The target is ecotin from Photobacterium.

Target sequence: MKKLSTFAVITALMLSGCAANQDVQQADKTDHIAKVRAELKAYPPATEGMQRHVFILDKLENERERLVEVVISKTMKLDCNHYMLPDALEQEDVKGWGYPFYRYDANIEYMVGTLMACPEDKPDVEKTVRAPRRELYRYNSKLPLVIYAPENLDVSYRLWQPSAK

Starting binder sequence: EFDWDNLTLIKNGKKIPLKKLPKEPERSGDYYEFYYEDENGKKYKFYISFYDGEPFVSSIKELKN

Folding the sequences together gives this model.
Amino acid sequence: MKKLSTFAVITALMLSGCAANQDVQQADKTDHIAKVRAELKAYPPATEGMQRHVFILDKLENERERLVEVVISKTMKLDCNHYMLPDALEQEDVKGWGYPFYRYDANIEYMVGTLMACPEDKPDVEKTVRAPRRELYRYNSKLPLVIYAPENLDVSYRLWQPSAK
Amino acid sequence: EFDWDNLTLIKNGKKIPLKKLPKEPERSGDYYEFYYEDENGKKYKFYISFYDGEPFVSSIKELKN
Repeated sequence: MKKLSTFAVITALMLSGCAANQDVQQADKTDHIAKVRAELKAYPPATEGMQRHVFILDKLENERERLVEVVISKTMKLDCNHYMLPDALEQEDVKGWGYPFYRYDANIEYMVGTLMACPEDKPDVEKTVRAPRRELYRYNSKLPLVIYAPENLDVSYRLWQPSAK
Repeated sequence: EFDWDNLTLIKNGKKIPLKKLPKEPERSGDYYEFYYEDENGKKYKFYISFYDGEPFVSSIKELKN
């Protein structure tokens, strides 16, 4: 009776042991995120009209072989013409630390497109307009990926790796 | 294929047809300055860079009268 209750508690502790293993793996991911987020105090606040975007990159094997593309885009209804956002993405460094961050500081009121005669009976359709890809950046999971862009733009990233030759 | 002589400028959701002016482009550091005009005679300066022979608009400046 008392031994059976103690055995049930030990069984619960063994289940807690399995949960503790899962908790350790989750705690390691949480610890990584917290360490990287703590670095944000070094980064400037967004200015008026701008939004600061923060991505926490996963720890990877061979991060030196990985590259990051910063994607600046906007989805809107457009006619049959082809449109582009300005090529205005720049890399900057946090003062005194050398931590990279990225700023897209273009007046997005200016997009450029072709001037084709579109069929009058074709409605505008949703299109994603992008800033050109000019440069790929180093993958570094120890720092946040910090990007400043106007509030009405979409910001994301893509990962690249070199050919395995 | 992009026709750089005849462009649409989207400004605050408004479509503005632009025609490239015949002025020779001027060099400004890593960019070339091209000039465009809308249907009302308002002029625009485009800073255009070339990468692998492909043009990219870096910025646009509206010119005063």

All structures and binding changes described here are a computational model's predictions, not experimental observations.

## Mutant 1: K15E

K15E was predicted to be damaging. The binder's Lys15, on strand 2, had formed a salt bridge with Asp79 in a target loop. The mutant could not be placed reliably on ecotin, but reversing the charge presumably turned that attraction into repulsion. The starting design remained the parent sequence.

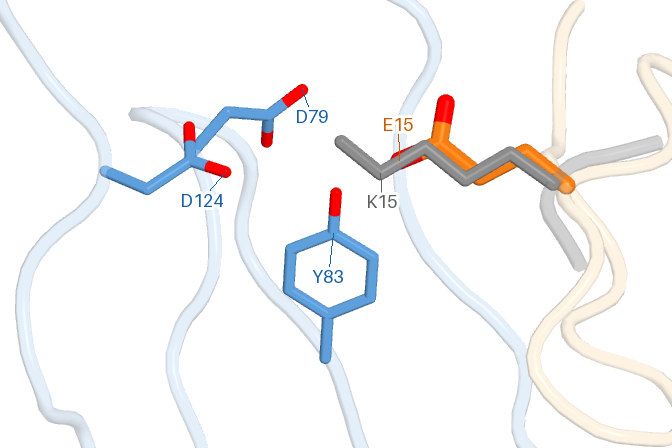
K15E near the target's Asp79, Tyr83 and Asp124, with the old side chain in gray, the new one in orange and target residues in blue. The close-ups each come from a single predicted structure, whose polar contacts are dashed; only those that persist from model to model count as bonds in the text.

## Mutant 2: F2A+N12R

With F2A+N12R, predicted affinity decreased. Both edits fell in binder loops. Phe2 had rested against the target's Met84, Val112, Gly113 and Thr114, while Asn12 had hydrogen-bonded to the target's Glu109. Alanine would leave much of the ring's space empty, but with no dependable model of the complex, neither edit could be singled out.

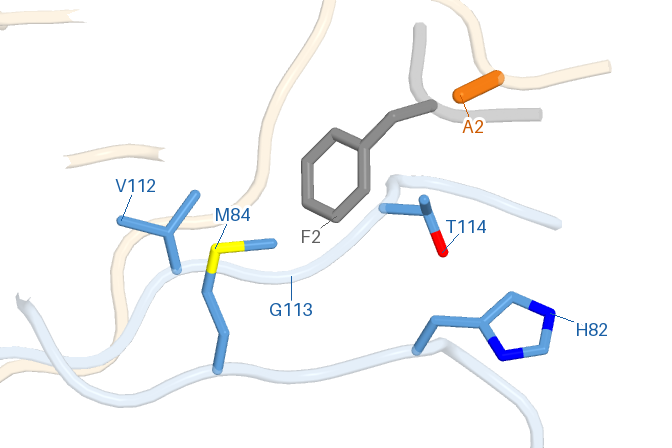
F2A beside the target's His82, Met84, Val112, Gly113 and Thr114.

## Mutant 3: L9G

The L9G mutant was predicted to bind more weakly, and its position on the target was uncertain. Leu9, in binder strand 1, had packed against the target's Tyr110. Glycine removes that hydrophobic side chain and favors strands poorly, so both packing and backbone order may have suffered.

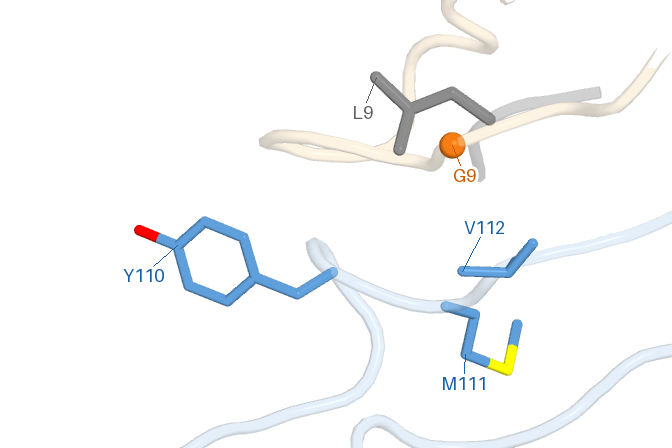
L9G with the target's Tyr110, Met111 and Val112.

## Mutant 4: K15L+Y51F

Predicted binding was reduced by K15L+Y51F, and no trustworthy arrangement emerged. Leucine at binder position 15 could not keep the salt bridge to the target's Asp79, a plausible cost given K15E. However, Tyr51, on binder strand 5 and just grazing the target's Arg134, also lost its hydroxyl.

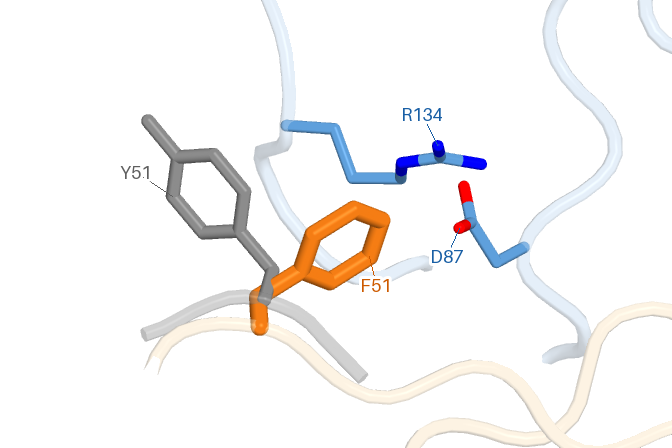
Y51F near the target's Asp87 and Arg134.

## Mutant 5: V57L

V57L made binding less likely, by the model. Val57, on binder strand 6, had made a backbone hydrogen bond with the target's Asp87 and packed against its Val112. The mutant's placement was unresolved; perhaps the longer leucine crowded this spot, or supported the strand less well than β-branched valine.

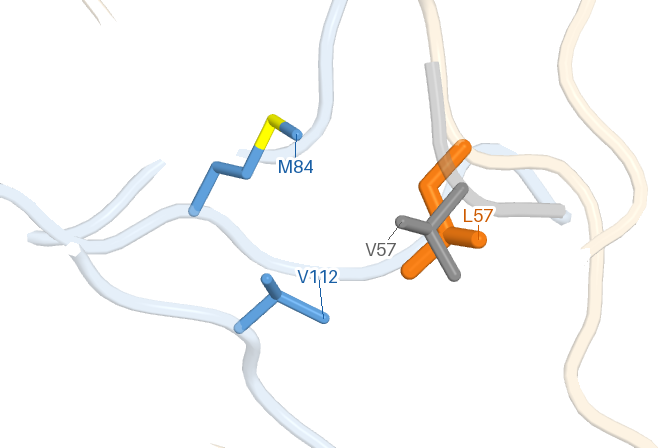
V57L beside the target's Met84 and Val112.

## Mutant 6: I10T+K11N

The strand 1 pair I10T+K11N was predicted to be damaging. The binder's Ile10 had paired its backbone with the target's Met111 and packed against that residue and Tyr83, while Lys11 had leaned on the target's Tyr110. Both replacements offer less nonpolar surface, a possible explanation, although the complex could not be modelled with confidence.

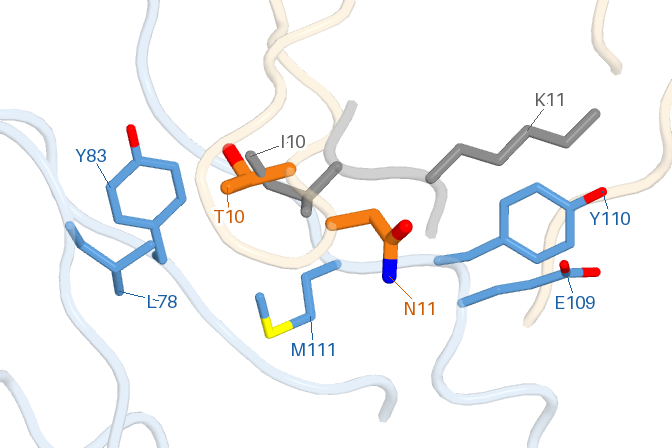
I10T+K11N laid onto the parent sequence's pose, with the target's Leu78, Tyr83, Glu109, Tyr110 and Met111.

## Mutant 7: F56H+S58K

For F56H+S58K, predicted affinity increased. On binder strand 6, Ser58 had only skimmed the target's Pro86, Asp87 and Ala88, whereas lysine reached the target's Glu90 to form a salt bridge. His56 largely gave up the phenylalanine's packing against the target's Asp87 and Pro132. The new charge pair may have outweighed that loss, though the edits were not tested separately. This mutant became the parent sequence.

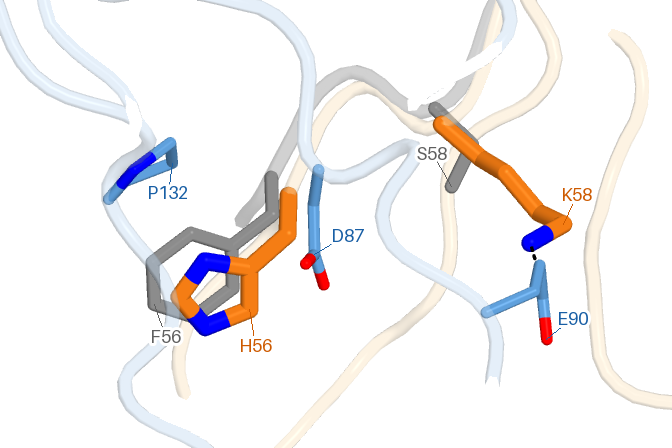
F56H+S58K with the target's Asp87, Glu90 and Pro132.

## Mutant 8: F2I+V57P

F2I+V57P was predicted to bind far more weakly, with no credible placement on ecotin. The binder's Phe2 had covered the target's Met84, Gly113 and Thr114, and Val57 had paired with the backbone of the target's Asp87. Proline lacks an amide hydrogen and distorts strands, so it could well have disrupted that pairing.

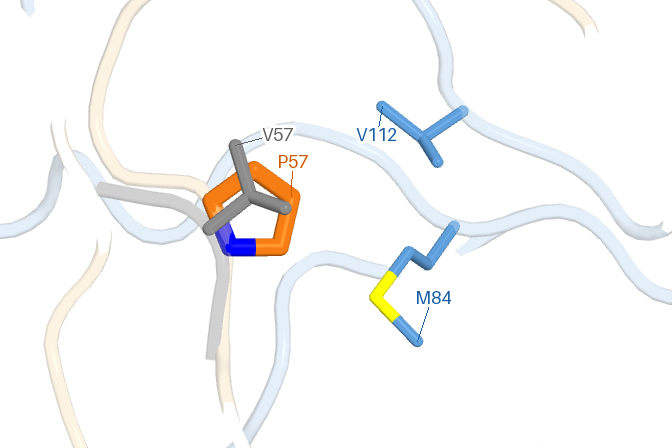
V57P next to the target's Met84 and Val112.

## Mutant 9: F2I

F2I alone was tolerated, with predicted binding essentially unchanged. The binder's Ile2 lost the target's Met84 and Gly113, but kept Thr114 and picked up His82. This loop position apparently did not need an aromatic ring, which pointed to proline as the main problem in the previous mutant. The parent sequence kept Phe2.

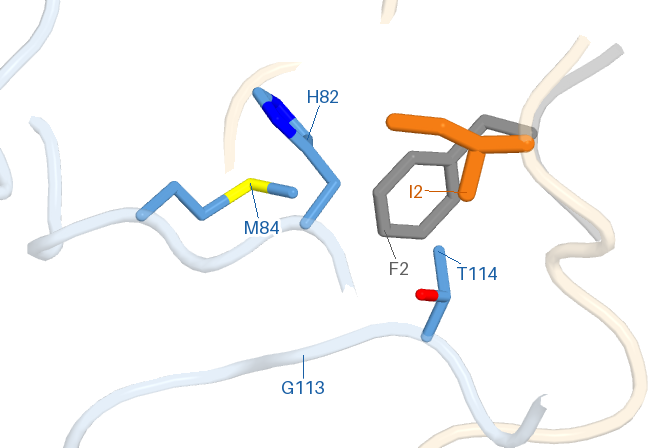
F2I among the target's His82, Met84, Gly113 and Thr114.

## Mutant 10: F2T+N12W

The model made F2T+N12W less likely to bind. Of the target residues under the binder's Phe2, threonine retained only Thr114. Trp12 packed against and hydrogen-bonded to the target's Glu109, which Asn12 scarcely touched in this parent sequence. As with alanine, a small residue at position 2 may have buried too little surface, but both times position 12 changed as well.

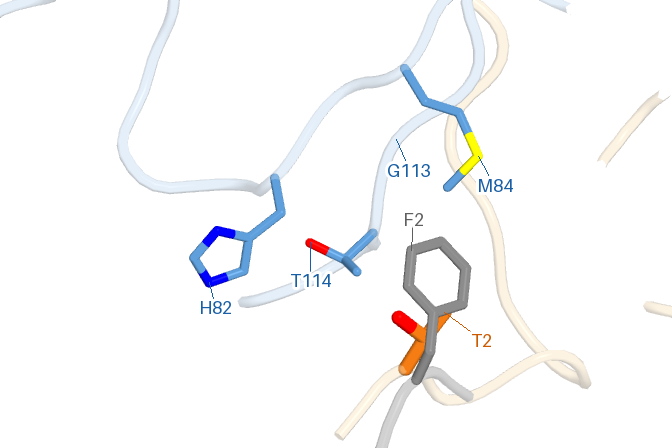
F2T with the target's His82, Met84, Gly113 and Thr114.

## Mutant 11: S49K

S49K was predicted to be advantageous. Neither serine nor lysine at this site on binder strand 5 made a persistent target contact, so the effect seemed indirect. Nearby, the binder's His56 gained packing and a hydrogen bond with the target's Asp87, and Lys58 formed a salt bridge with the same aspartate. Added positive charge may have suited this acidic loop. The edit entered the parent sequence.

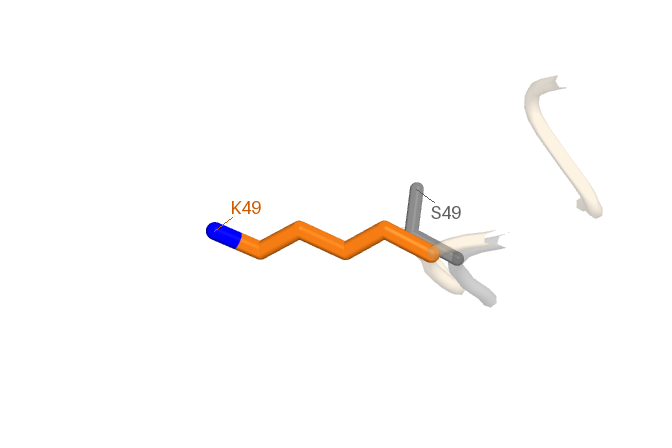
S49K, with no target residue close enough to be drawn.

## Mutant 12: L7N+I60M

Predicted affinity fell sharply with L7N+I60M, and the binding mode became uncertain. Leu7 on binder strand 1 had packed against the target's Val112, and Ile60 on strand 6 against its Tyr110. Polar asparagine would be a poor partner for valine, and flexible methionine might fit the tyrosine less snugly; either could have contributed.

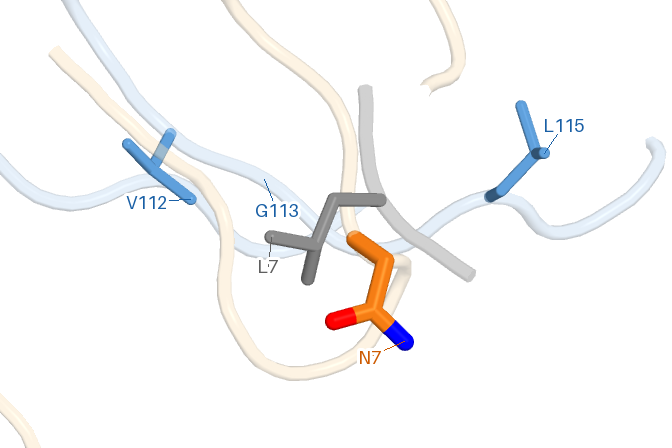
L7N laid onto the parent sequence's pose, near the target's Val112, Gly113 and Leu115.

## Mutant 13: L7V+H56I

Predicted binding was improved by L7V+H56I. The binder's Val7 preserved the contact with the target's Val112. Ile56 gave up histidine's hydrogen bond to the target's Asp87, but still packed against Asp87 and Pro132 and now reached Arg134. The binder's Lys11 also gained the target's Ile108, and Asn12 a hydrogen bond to the Glu109 backbone. Both new residues are β-branched and may have steadied their strands. They were carried forward together into the parent sequence.

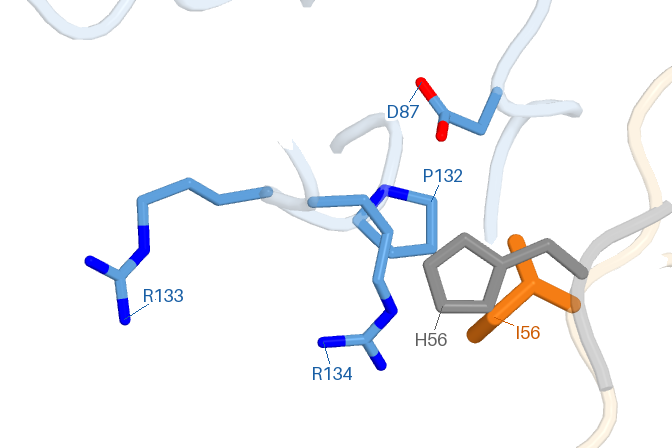
H56I against the target's Asp87, Pro132, Arg133 and Arg134.

## Mutant 14: N6L+I10F

N6L+I10F was predicted to bind more weakly. Binder position 6 only brushed the target's Leu115, before and after. Phe10 kept the isoleucine's contacts and extended to the target's Met76 and Leu78, but the binder's Thr8 lost its packing on the target's Tyr83, and Asn12 a hydrogen bond to the Glu109 backbone. The larger ring may have gained its reach by nudging strand 1 out of place.

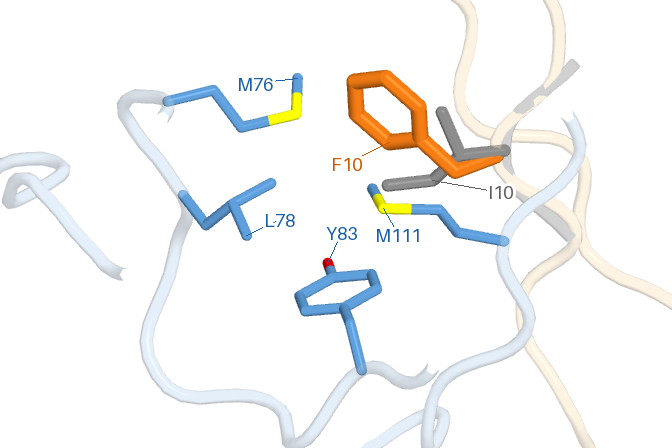
I10F among the target's Met76, Leu78, Tyr83 and Met111.

## Mutant 15: L9F+K11W

With L9F+K11W, predicted affinity decreased. Both aromatics on binder strand 1 still packed against the target's Tyr110, and Trp11 traded the target's Ile108 for Glu109. The binder's Trp4 gained contact with the target's Met84, and Ile60 a hydrogen bond to Tyr110, but Asn12 lost its hydrogen bonds to the Glu109 backbone. Extra bulk may have pried open this end of the strand pairing.

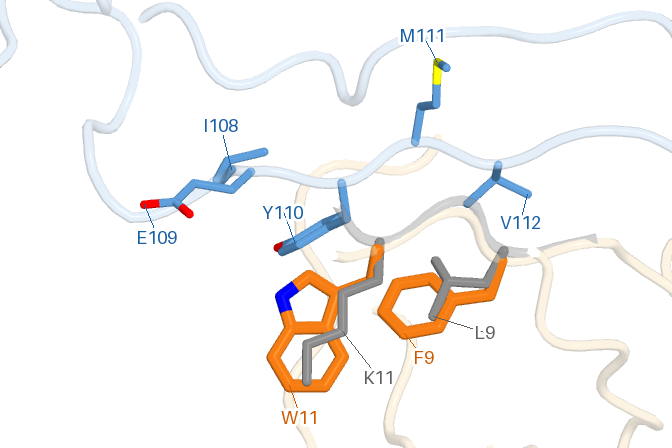
L9F+K11W with the target's Ile108, Glu109, Tyr110, Met111 and Val112.

## Mutant 16: Y44H+F46L

Y44H+F46L was predicted to be severely damaging. On binder strand 5, Phe46 had packed against the target's Val112 and Tyr44 had lightly touched its Tyr110; neither smaller replacement held a target contact. The binder's Lys11, Asn12 and Pro17 also lost interactions, and Lys49 came close to the target's like-charged Arg134. Renewed contacts of the binder's Val57 with Val112 and Lys58 with Glu90 did not compensate. The aromatics may have supported the binder's fold as well as the interface.

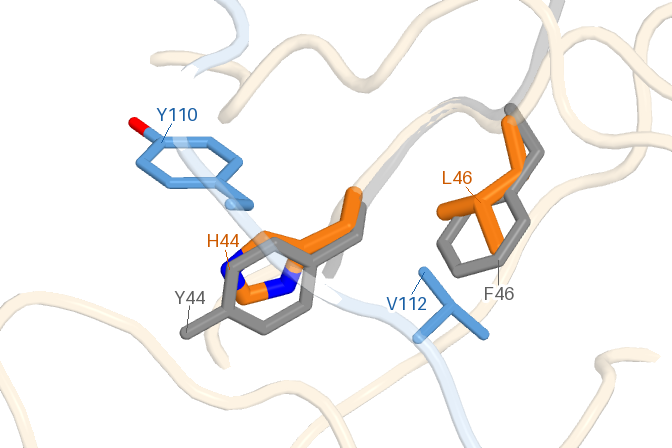
Y44H+F46L near the target's Tyr110 and Val112.

## The final design and what ecotin favors

The best design was mutant 13, carrying L7V+S49K+F56I+S58K relative to the start. It was predicted to bind far more tightly than the starting binder, with a confidently modelled interface.

Final sequence: EFDWDNVTLIKNGKKIPLKKLPKEPERSGDYYEFYYEDENGKKYKFYIKFYDGEPIVKSIKELKN

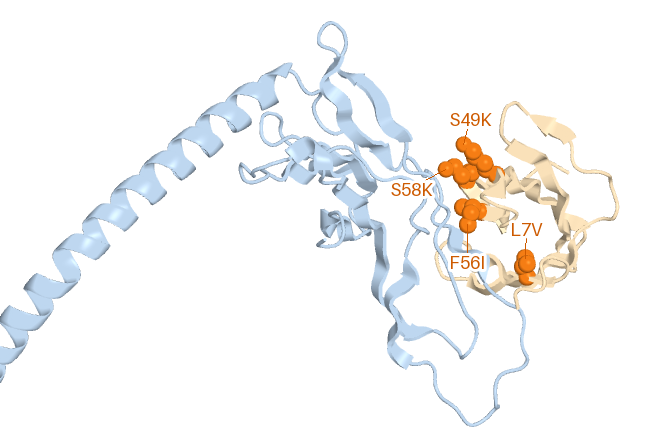
The whole final complex, with the target in pale blue, the binder in pale orange and side chains that differ from the start as orange spheres.

The predictions favored a binder anchored by backbone hydrogen bonds: Thr8, Ile10 and Asn12 to the target's Gly113, Met111 and Glu109, and Val57 to the target's Asp87. Around these, they favored medium-sized hydrophobic side chains, with the binder's Val7 on the target's Val112, Leu9 and Ile60 on Tyr110, Ile10 on Tyr83 and Met111, and Ile56 near Pro132. Binder position 2 accepted phenylalanine or isoleucine, while the aromatics at 44 and 46 were best left in place.

The target's acidic loops favored lysine, at binder position 15 for Asp79 and at 58 for Asp87 or the neighboring strand's Glu90, with indirect help from Lys49. In the final model, the binder's Glu54 also paired with the target's Arg134, and Tyr31 hydrogen-bonded to Glu90.

The predictions argued against removing the positive charge at binder position 15, placing glycine at 9, or putting leucine or proline at 57. More tentatively, since those edits came in pairs, they disfavored small or polar replacements at 2, 7 and 10, and bulky aromatics at 9 to 11, where added contacts came with lost hydrogen bonds to the target's backbone.